# Minibinder variants against glutamyl-tRNA(Gln) amidotransferase subunit E

The target was glutamyl-tRNA(Gln) amidotransferase subunit E from Alphaproteobacteria, possibly a single domain of it.

Target sequence: MRVPVSSEWVENMDTRTLVNQALKQAMKDKAAQRLTTLRLINAAIKDKEIAARGTDGETSIGDAEILAILGKMTKQRNESARAYEEGGRLDLAERELEEITIIEEFLPKQLDEEEIRAAVKAAVIETNAASIRDMGKVMGALKAKFTGQMDFGKVGPMVKDELCKDGGC

Starting binder sequence: GEQELIQEMKELYEQVKATDDEDEIIDIVNDFMTAFQRVLIVKNGGRPLTHEQYKFTDSVNEILFQLDKKGIEETFKELIELVEQ

Computed backbone of the complex, before any changes:
């Protein structure tokens, strides 16, 4: 069973709204460490919104841009965790990883390997891909549906394998 | 910049004094602490919060969880004074 945050309703809701709801709930739950991370997310969104207002008529940023912010925050924390591990500060590395867990609550649910293979097969069918020359179409279809849910660097070889099974090499 | 964030903290301080609505107070507290955490990052030269800053922020949150308006106002005033040093 999917948790409410990862439900079909969540896919239709504004990520900014979900972050704001989590901030309010974390105050009511008295979740001090969680609040610190949520407020960093909130800060990054607000900084981006201020920059957008100053450059054009757009008054807010969309979900795709918020997801990009969250991805960057995750990447930065992974880099910090590695640095702390190399410096022997495993307690600080663990803190960075815990923050990643919180940030990931607002990213789309990651597909496991079985789900990725199913998505690849479906994308090959949807694009009528017949050979490796069609790999760009397949990757494009996957990116349109699953950005933020799979590592496309790892998925490329899986697409190649699927096309080769049908003799498209 | 740092000064614009401190000004935002001061504006939120005035807003929290002007309301008794608990949901508005929660929103103001979250915005104020968001701005405070951003000031700390600026003071760190753009680097993330230090472990000591996390622990301090956690202790401040323990006070703010009481949702006692007078305690919140005193905390906001103290944090503004702290970042202006």
């Amino acid at each position: 069973m999917r948790v409410p945050v990862s439900s079909e309703w969540v896919e239709n809701m504004d990520t900014r709204t979900l972050v704001n709801q989590a901030l309010k709930q974390a105050m009511k739950d008295k979740a001090a460490q969680r609040l610190t991370t949520l407020r960093l997310i909130n800060a990054a969104i607000k900084d981006k919104e201020i920059a957008a207002r100053g450059t054009d008529g757009e008054t807010s940023i969309g979900d795709a841009e918020i997801l990009a912010i969250l991805g960057k925050m995750t990447k930065q924390r992974n880099e910090s965790a590695r640095a702390y591990e190399e410096g022997g500060r495993l307690d600080l590395a663990e803190r960075e990883l815990e923050e990643i867990t919180i940030i990931e609550e607002f990213l789309p649910k990651q597909l496991d390997e079985e789900e990725i293979r199913a998505a690849v097969k479906a994308a090959v069918i949807e694009t009528n891909a017949a050979s490796i020359r069609d790999m760009g179409k397949v990757m494009g279809a996957l990116k349109a549906k699953f950005t933020g849910q799979m590592d496309f660097g790892k998925v490329g070889p899986m697409v190649k394998d699927e096309l080769c099974k049908d003799g498209g090499c | 910049g740092e000064q614009e964030l401190i000004q935002e903290m001061k504006e939120l301080y005035e807003q929290v004094k002007a309301t008794d609505d608990e949901d508005e107070i929660i929103d103001i507290v979250n915005d104020f602490m968001t701005a405070f955490q951003r000031v700390l990052i600026v003071k760190n030269g753009g680097r993330p919060l230090t472990h000591e800053q996390y622990k301090f922020t956690d202790s401040v949150n323990e006070i703010l969880f009481q949702l006692d308006k007078k305690g919140i106002e005193e905390t906001f005033k103290e944090l503004i004074e702290l970042v202006e040093q």

Every structure and binding outcome here was computed, and nothing was measured in an experiment.

## Design 1: His51Tyr

When we introduced His51Tyr, predicted binding held steady. The histidine, in binder helix 3, had rested against target Leu92, and tyrosine did the same. Either flat ring seemed adequate to cover the leucine, and the added hydroxyl found no partner. The starting sequence remained the best design so far.

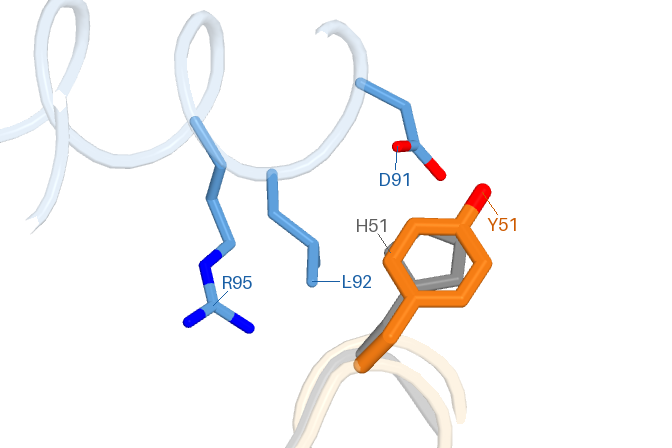
His51Tyr near target Asp91, Leu92 and Arg95, with the old side chain in gray, the new one in orange and target residues in blue. Throughout, dashed lines are the polar contacts of just the one model drawn; a bond that most other predictions lack is treated as absent in the text.

## Design 2: Asn30Ile

Asn30Ile likely made a far poorer binder than the best design so far. In binder helix 2, Asn30 had touched target Leu23 and hydrogen-bonded to both its backbone and target Arg39. The edited binder could not be placed reliably, so its contacts were unknown. Isoleucine's side chain cannot form hydrogen bonds, a plausible reason for the loss. Asn30 stayed.

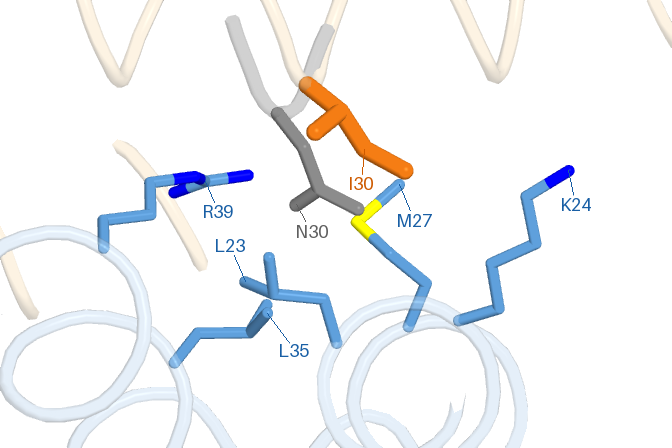
Asn30Ile among target Leu23, Lys24, Met27, Leu35 and Arg39.

## Design 3: Asp27Glu

For Asp27Glu, the computed call was better binding. Asp27, in binder helix 2, had formed a salt bridge with target Lys24, whereas the glutamate held no consistent contact in this model. Elsewhere, binder Glu62 met target Ala32, binder Asn30 lost its bond to the target Leu23 backbone, and binder Gln37 left target Arg39.

These contacts did not explain the gain, though glutamate's greater preference for helices may have helped. The edit was carried forward.

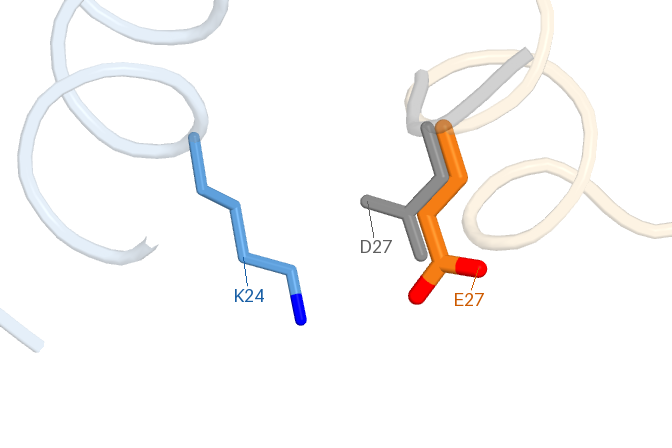
Asp27Glu beside target Lys24.

## Design 4: Phe65Thr

Introduced into the best design so far, Phe65Thr produced a gain in predicted binding. The phenylalanine, in binder helix 3, had spread across target Met27, Lys30, Ala31, Ala32 and Leu35. Threonine touched just Met27 and Lys30 of that patch, and its backbone hydrogen-bonded to the lysine. Binder Ile26 now reached target Lys28, binder Asn61 reached target Leu35, and binder Asn30 recovered its bond to the target Leu23 backbone.

Removing the bulky ring may have let the surrounding interface settle. This edit joined Asp27Glu in the best design so far.

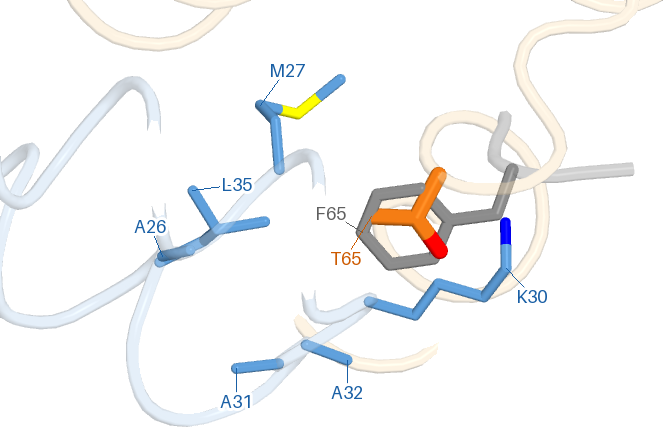
Phe65Thr with target Ala26, Met27, Lys30, Ala31, Ala32 and Leu35.

## Design 5: Asp58Leu

With Asp58Leu in place, the binder was predicted to match the best design so far. Asp58, in binder helix 3, had touched target Gln33, hydrogen-bonded to target Thr36 and formed a salt bridge with target Arg95. Nonpolar leucine kept only the Gln33 contact.

New hydrogen bonds may have compensated: binder His51, Tyr54 and Thr57 bonded to target Arg95, Gln33 and Thr36, respectively. However, binder Gln37 and Tyr54 left target Leu40, and the tyrosine lost its bond to target Arg77. The edit was not kept.

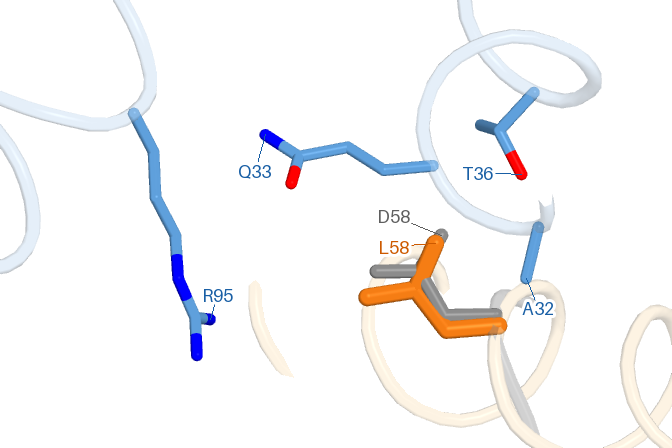
Asp58Leu near target Ala32, Gln33, Thr36 and Arg95.

## Design 6: Gln37Met

When we introduced Gln37Met, modelled binding stayed level. The glutamine, in binder helix 2, had lain against target Thr36 and Leu40 and hydrogen-bonded to that threonine's backbone. Methionine gave up the bond but touched the same residues plus target Arg39, while binder Asn30 lost its bond to the target Leu23 backbone. Broader nonpolar contact perhaps offset the polar losses. Gln37 was retained.

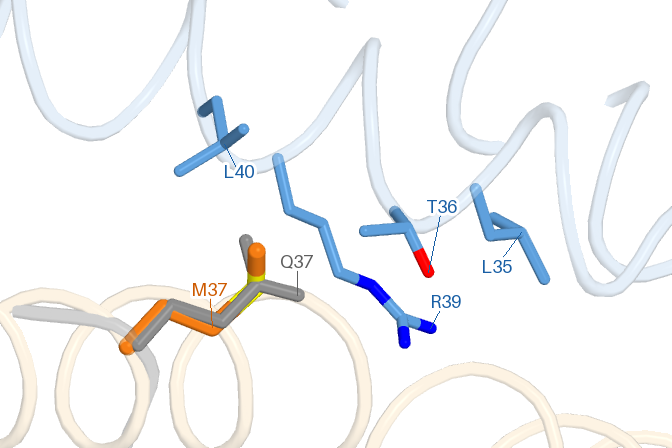
Gln37Met alongside target Leu35, Thr36, Arg39 and Leu40.

## Design 7: Tyr54Phe

Tyr54Phe left the binder likely on par with the best design so far. In binder helix 3, the tyrosine had nestled among target Thr36, Leu40, Arg95 and Glu99, hydrogen-bonding to target Arg77 and Glu99. Phenylalanine, which lacks the hydroxyl, preserved the packing without those bonds. This suggested that the ring supplied most of the position's contribution. The edit was set aside.

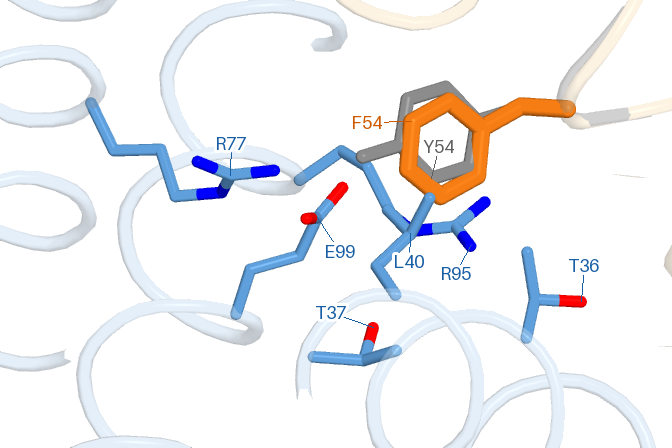
Tyr54Phe among target Thr36, Thr37, Leu40, Arg77, Arg95 and Glu99.

## Design 8: Asp58Asn

For Asp58Asn, the call was no difference in predicted binding. The neutral amide still touched target Gln33 and hydrogen-bonded to target Thr36, but the salt bridge to target Arg95 disappeared. Binder Gln37 also left target Leu40, and binder Tyr54 lost its bond to target Arg77. Like the leucine variant, this implied that a negative charge was dispensable here. Asp58 stayed.

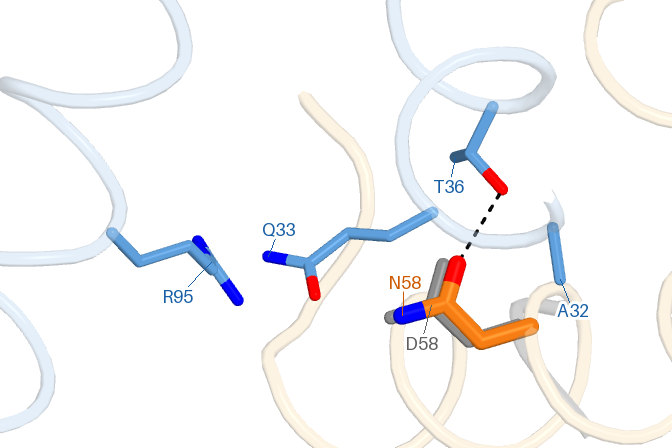
Asp58Asn beside target Ala32, Gln33, Thr36 and Arg95.

## Design 9: Arg38His

Introduced into the best design so far, Arg38His produced no net change in computed binding. The arginine, in binder helix 2, had covered target Ala43 and formed a salt bridge with target Asp47. Histidine touched both and hydrogen-bonded to the aspartate, apparently an adequate substitute.

Binder Glu8 gained a salt bridge to target Lys46, and binder Gln37 shifted from target Leu40 to Arg39. Binder Asn30 and Thr34 lost their respective bonds to target Leu23 and Asn42. The edit was not adopted.

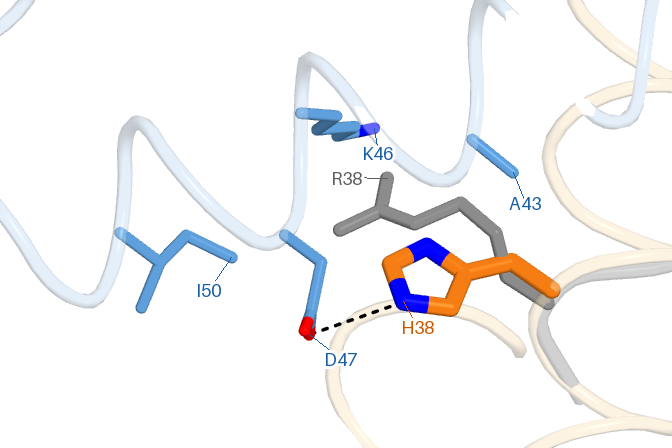
Arg38His near target Ala43, Lys46, Asp47 and Ile50.

## Design 10: Thr34Asp

With Thr34Asp in place, the binder was predicted to fall far short of the best design so far. Thr34, in binder helix 2, had fitted against target Asn42, Ala43 and Lys46 and hydrogen-bonded to the asparagine. Aspartate kept the bond, touched target Arg39 and formed a salt bridge with target Lys46, but lost the original packing. The new charge pair probably could not repay that loss and the cost of drawing a carboxylate out of water. The edit was dropped.

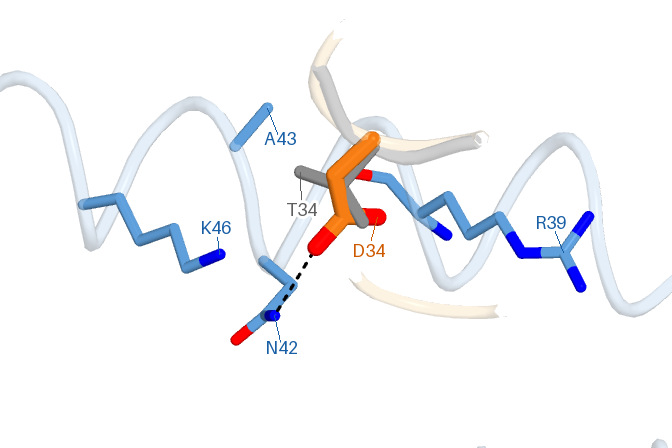
Thr34Asp with target Arg39, Asn42, Ala43 and Lys46.

## Design 11: Glu27Ala

When we introduced Glu27Ala, expected binding was about unchanged. In the model of the best design so far, binder Glu27 did lie against target Lys24 and form a salt bridge, while alanine made no lasting contact. The bridge therefore seemed optional. Alanine and glutamate both favor helices more than aspartate does, which could account for the results at this position. Glu27 remained.

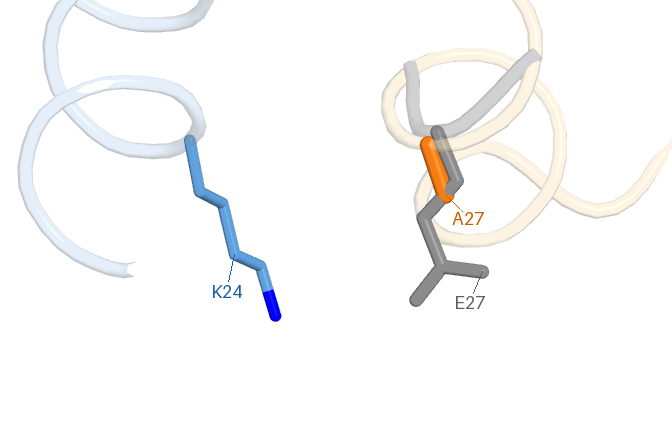
Glu27Ala next to target Lys24.

## Design 12: Thr34Ile

Thr34Ile gave a much poorer predicted binder than the best design so far. Isoleucine touched target Arg39 and Asn42 but lost threonine's hydrogen bond to the latter and its contacts with target Ala43 and Lys46. Farther away, binder Asn30 lost its bond to target Leu23, and binder Thr65 lost its contact with target Met27 and its bond to target Lys30. Replacing the hydroxyl with a larger nonpolar group may have shifted how the binder sat. Thr34 was kept.

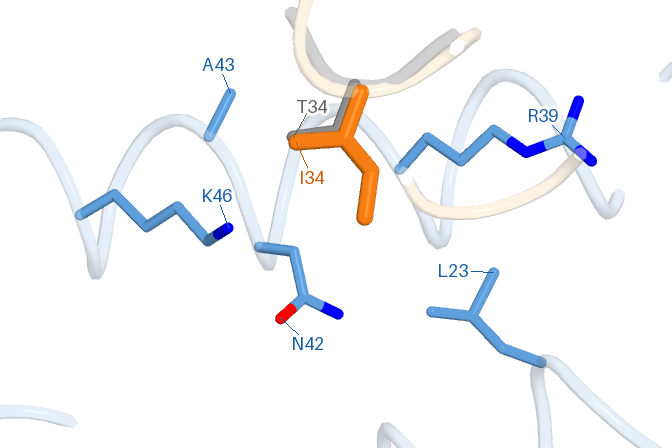
Thr34Ile among target Leu23, Arg39, Asn42, Ala43 and Lys46.

## Design 13: Gln66Glu

For Gln66Glu, the modelled call was no difference. The glutamine, in binder helix 3, had only grazed target Lys30, and glutamate formed a salt bridge with it. Charge pairs at an interface's edge compete with water, which may be why this one brought no evident benefit. The edit was not carried forward.

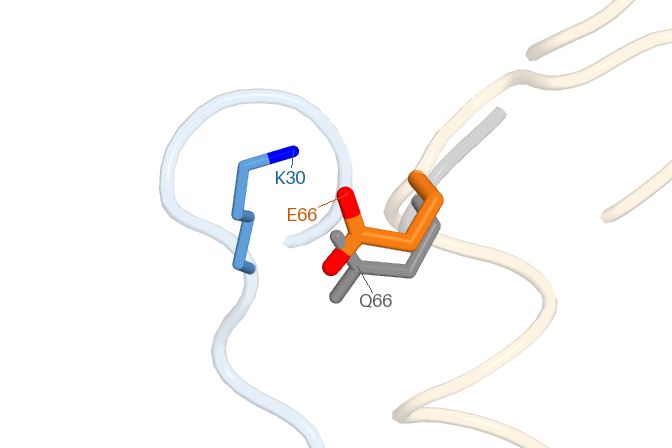
Gln66Glu beside target Lys30.

## Design 14: Asn30Glu

Introduced into the best design so far, Asn30Glu produced a large loss in predicted binding. Glutamate still touched target Leu23 but bonded to neither its backbone nor target Arg39, despite the arginine's opposite charge. Binder Ile26 also came away from target Lys24 and Lys28. Together with the isoleucine result, this pointed to a need for a short amide that can both donate and accept hydrogen bonds. The edit was discarded.

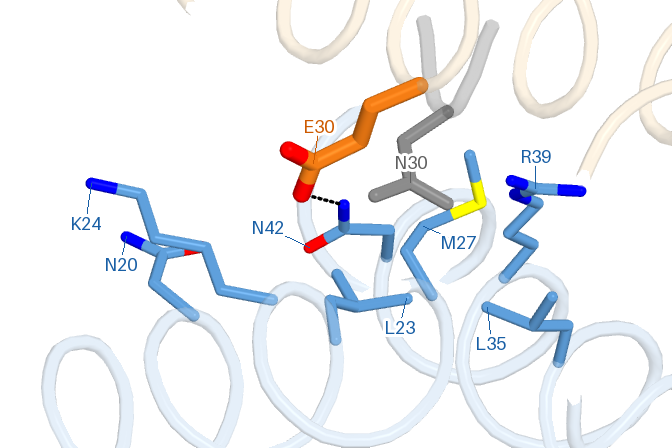
Asn30Glu with target Asn20, Leu23, Lys24, Met27, Leu35, Arg39 and Asn42.

## Design 15: Thr65Val

With Thr65Val in place, the modelled binder appeared to match the best design so far. Valine kept the contact with target Lys30 and the hydrogen bond to it, which came from the binder backbone and needed no hydroxyl. It no longer touched target Met27, and binder Asn61 left target Leu35. Since valine and threonine share a shape, compactness seemed to matter more than polarity. Thr65 stayed.

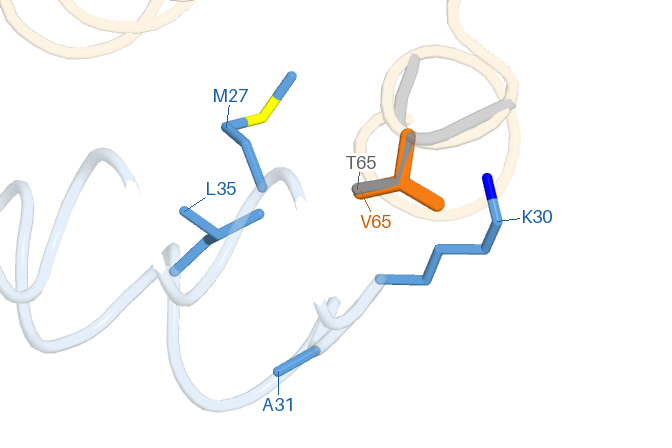
Thr65Val near target Met27, Lys30, Ala31 and Leu35.

## Design 16: Val29Gln

Val29Gln was expected to make a far poorer binder than the best design so far. The valine, in binder helix 2, had leaned on target Met27. Glutamine did too, and binder Asn30 joined it there while losing its bond to the target Leu23 backbone. Binder Ile26 parted from target Lys24 and Lys28. A longer, polar side chain probably suited the nonpolar methionine poorly and displaced its neighbors. Val29 was retained.

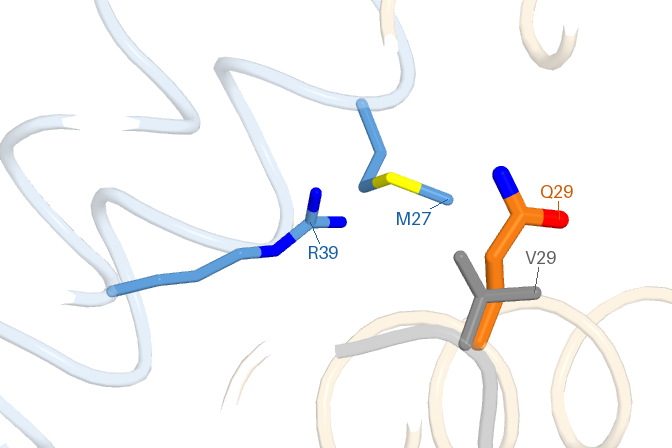
Val29Gln alongside target Met27 and Arg39.

## Design 17: Thr34Tyr

For Thr34Tyr, the computed call was much worse binding. Tyrosine touched target Ala43 and Lys46 but lost both the contact and the hydrogen bond with target Asn42. Binder Gln37 moved from target Leu40 to Arg39. The ring likely held its hydroxyl too far out to replace threonine's. As with aspartate and isoleucine, the site seemed to prefer something small, neutral and polar. The edit was dropped.

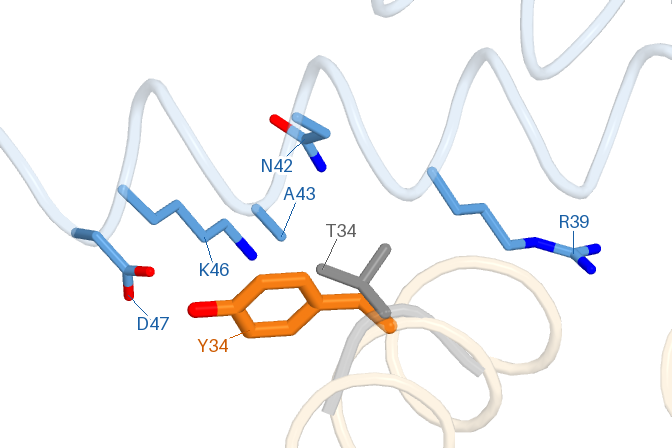
Thr34Tyr among target Arg39, Asn42, Ala43, Lys46 and Asp47.

## The best design overall: Asp27Glu + Phe65Thr

Design 4, carrying Asp27Glu + Phe65Thr, finished as the best and was predicted to bind far better than the start. Its interface was modelled with confidence and ran mainly along binder helices 2 and 3.

Final binder sequence: GEQELIQEMKELYEQVKATDDEDEIIEIVNDFMTAFQRVLIVKNGGRPLTHEQYKFTDSVNEILTQLDKKGIEETFKELIELVEQ

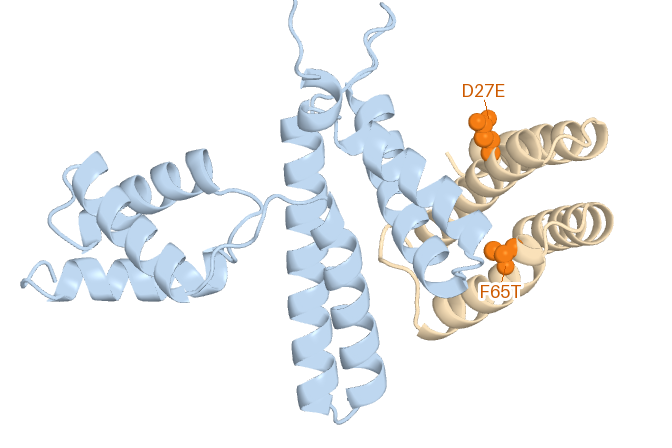
The whole final complex, with the target in pale blue, the binder in pale orange and the side chains changed by Asp27Glu + Phe65Thr as orange spheres.

## What this target wants from a binder

The predictions favored preserving a closely fitted core on binder helix 2. Binder position 29 preferred compact, nonpolar valine against target Met27. Binder position 30 preferred asparagine, bonding to the target's Leu23 backbone and Arg39. Binder position 34 preferred threonine, bonding to target Asn42 while fitting against target Ala43 and Lys46. Every replacement tried at these sites caused a large predicted loss.

Around that core, the models favored compact threonine or valine over phenylalanine at binder position 65, and glutamate or alanine over aspartate at 27. Binder positions 51 and 54 accepted the alternative rings tried, while 37, 38, 58 and 66 tolerated changes in polarity or charge without improving.

The predictions argued against adding bulk or charge to the core or removing its hydrogen-bonding groups. They also gave little reason to chase salt bridges to the target's lysines, least of all at the expense of a close fit.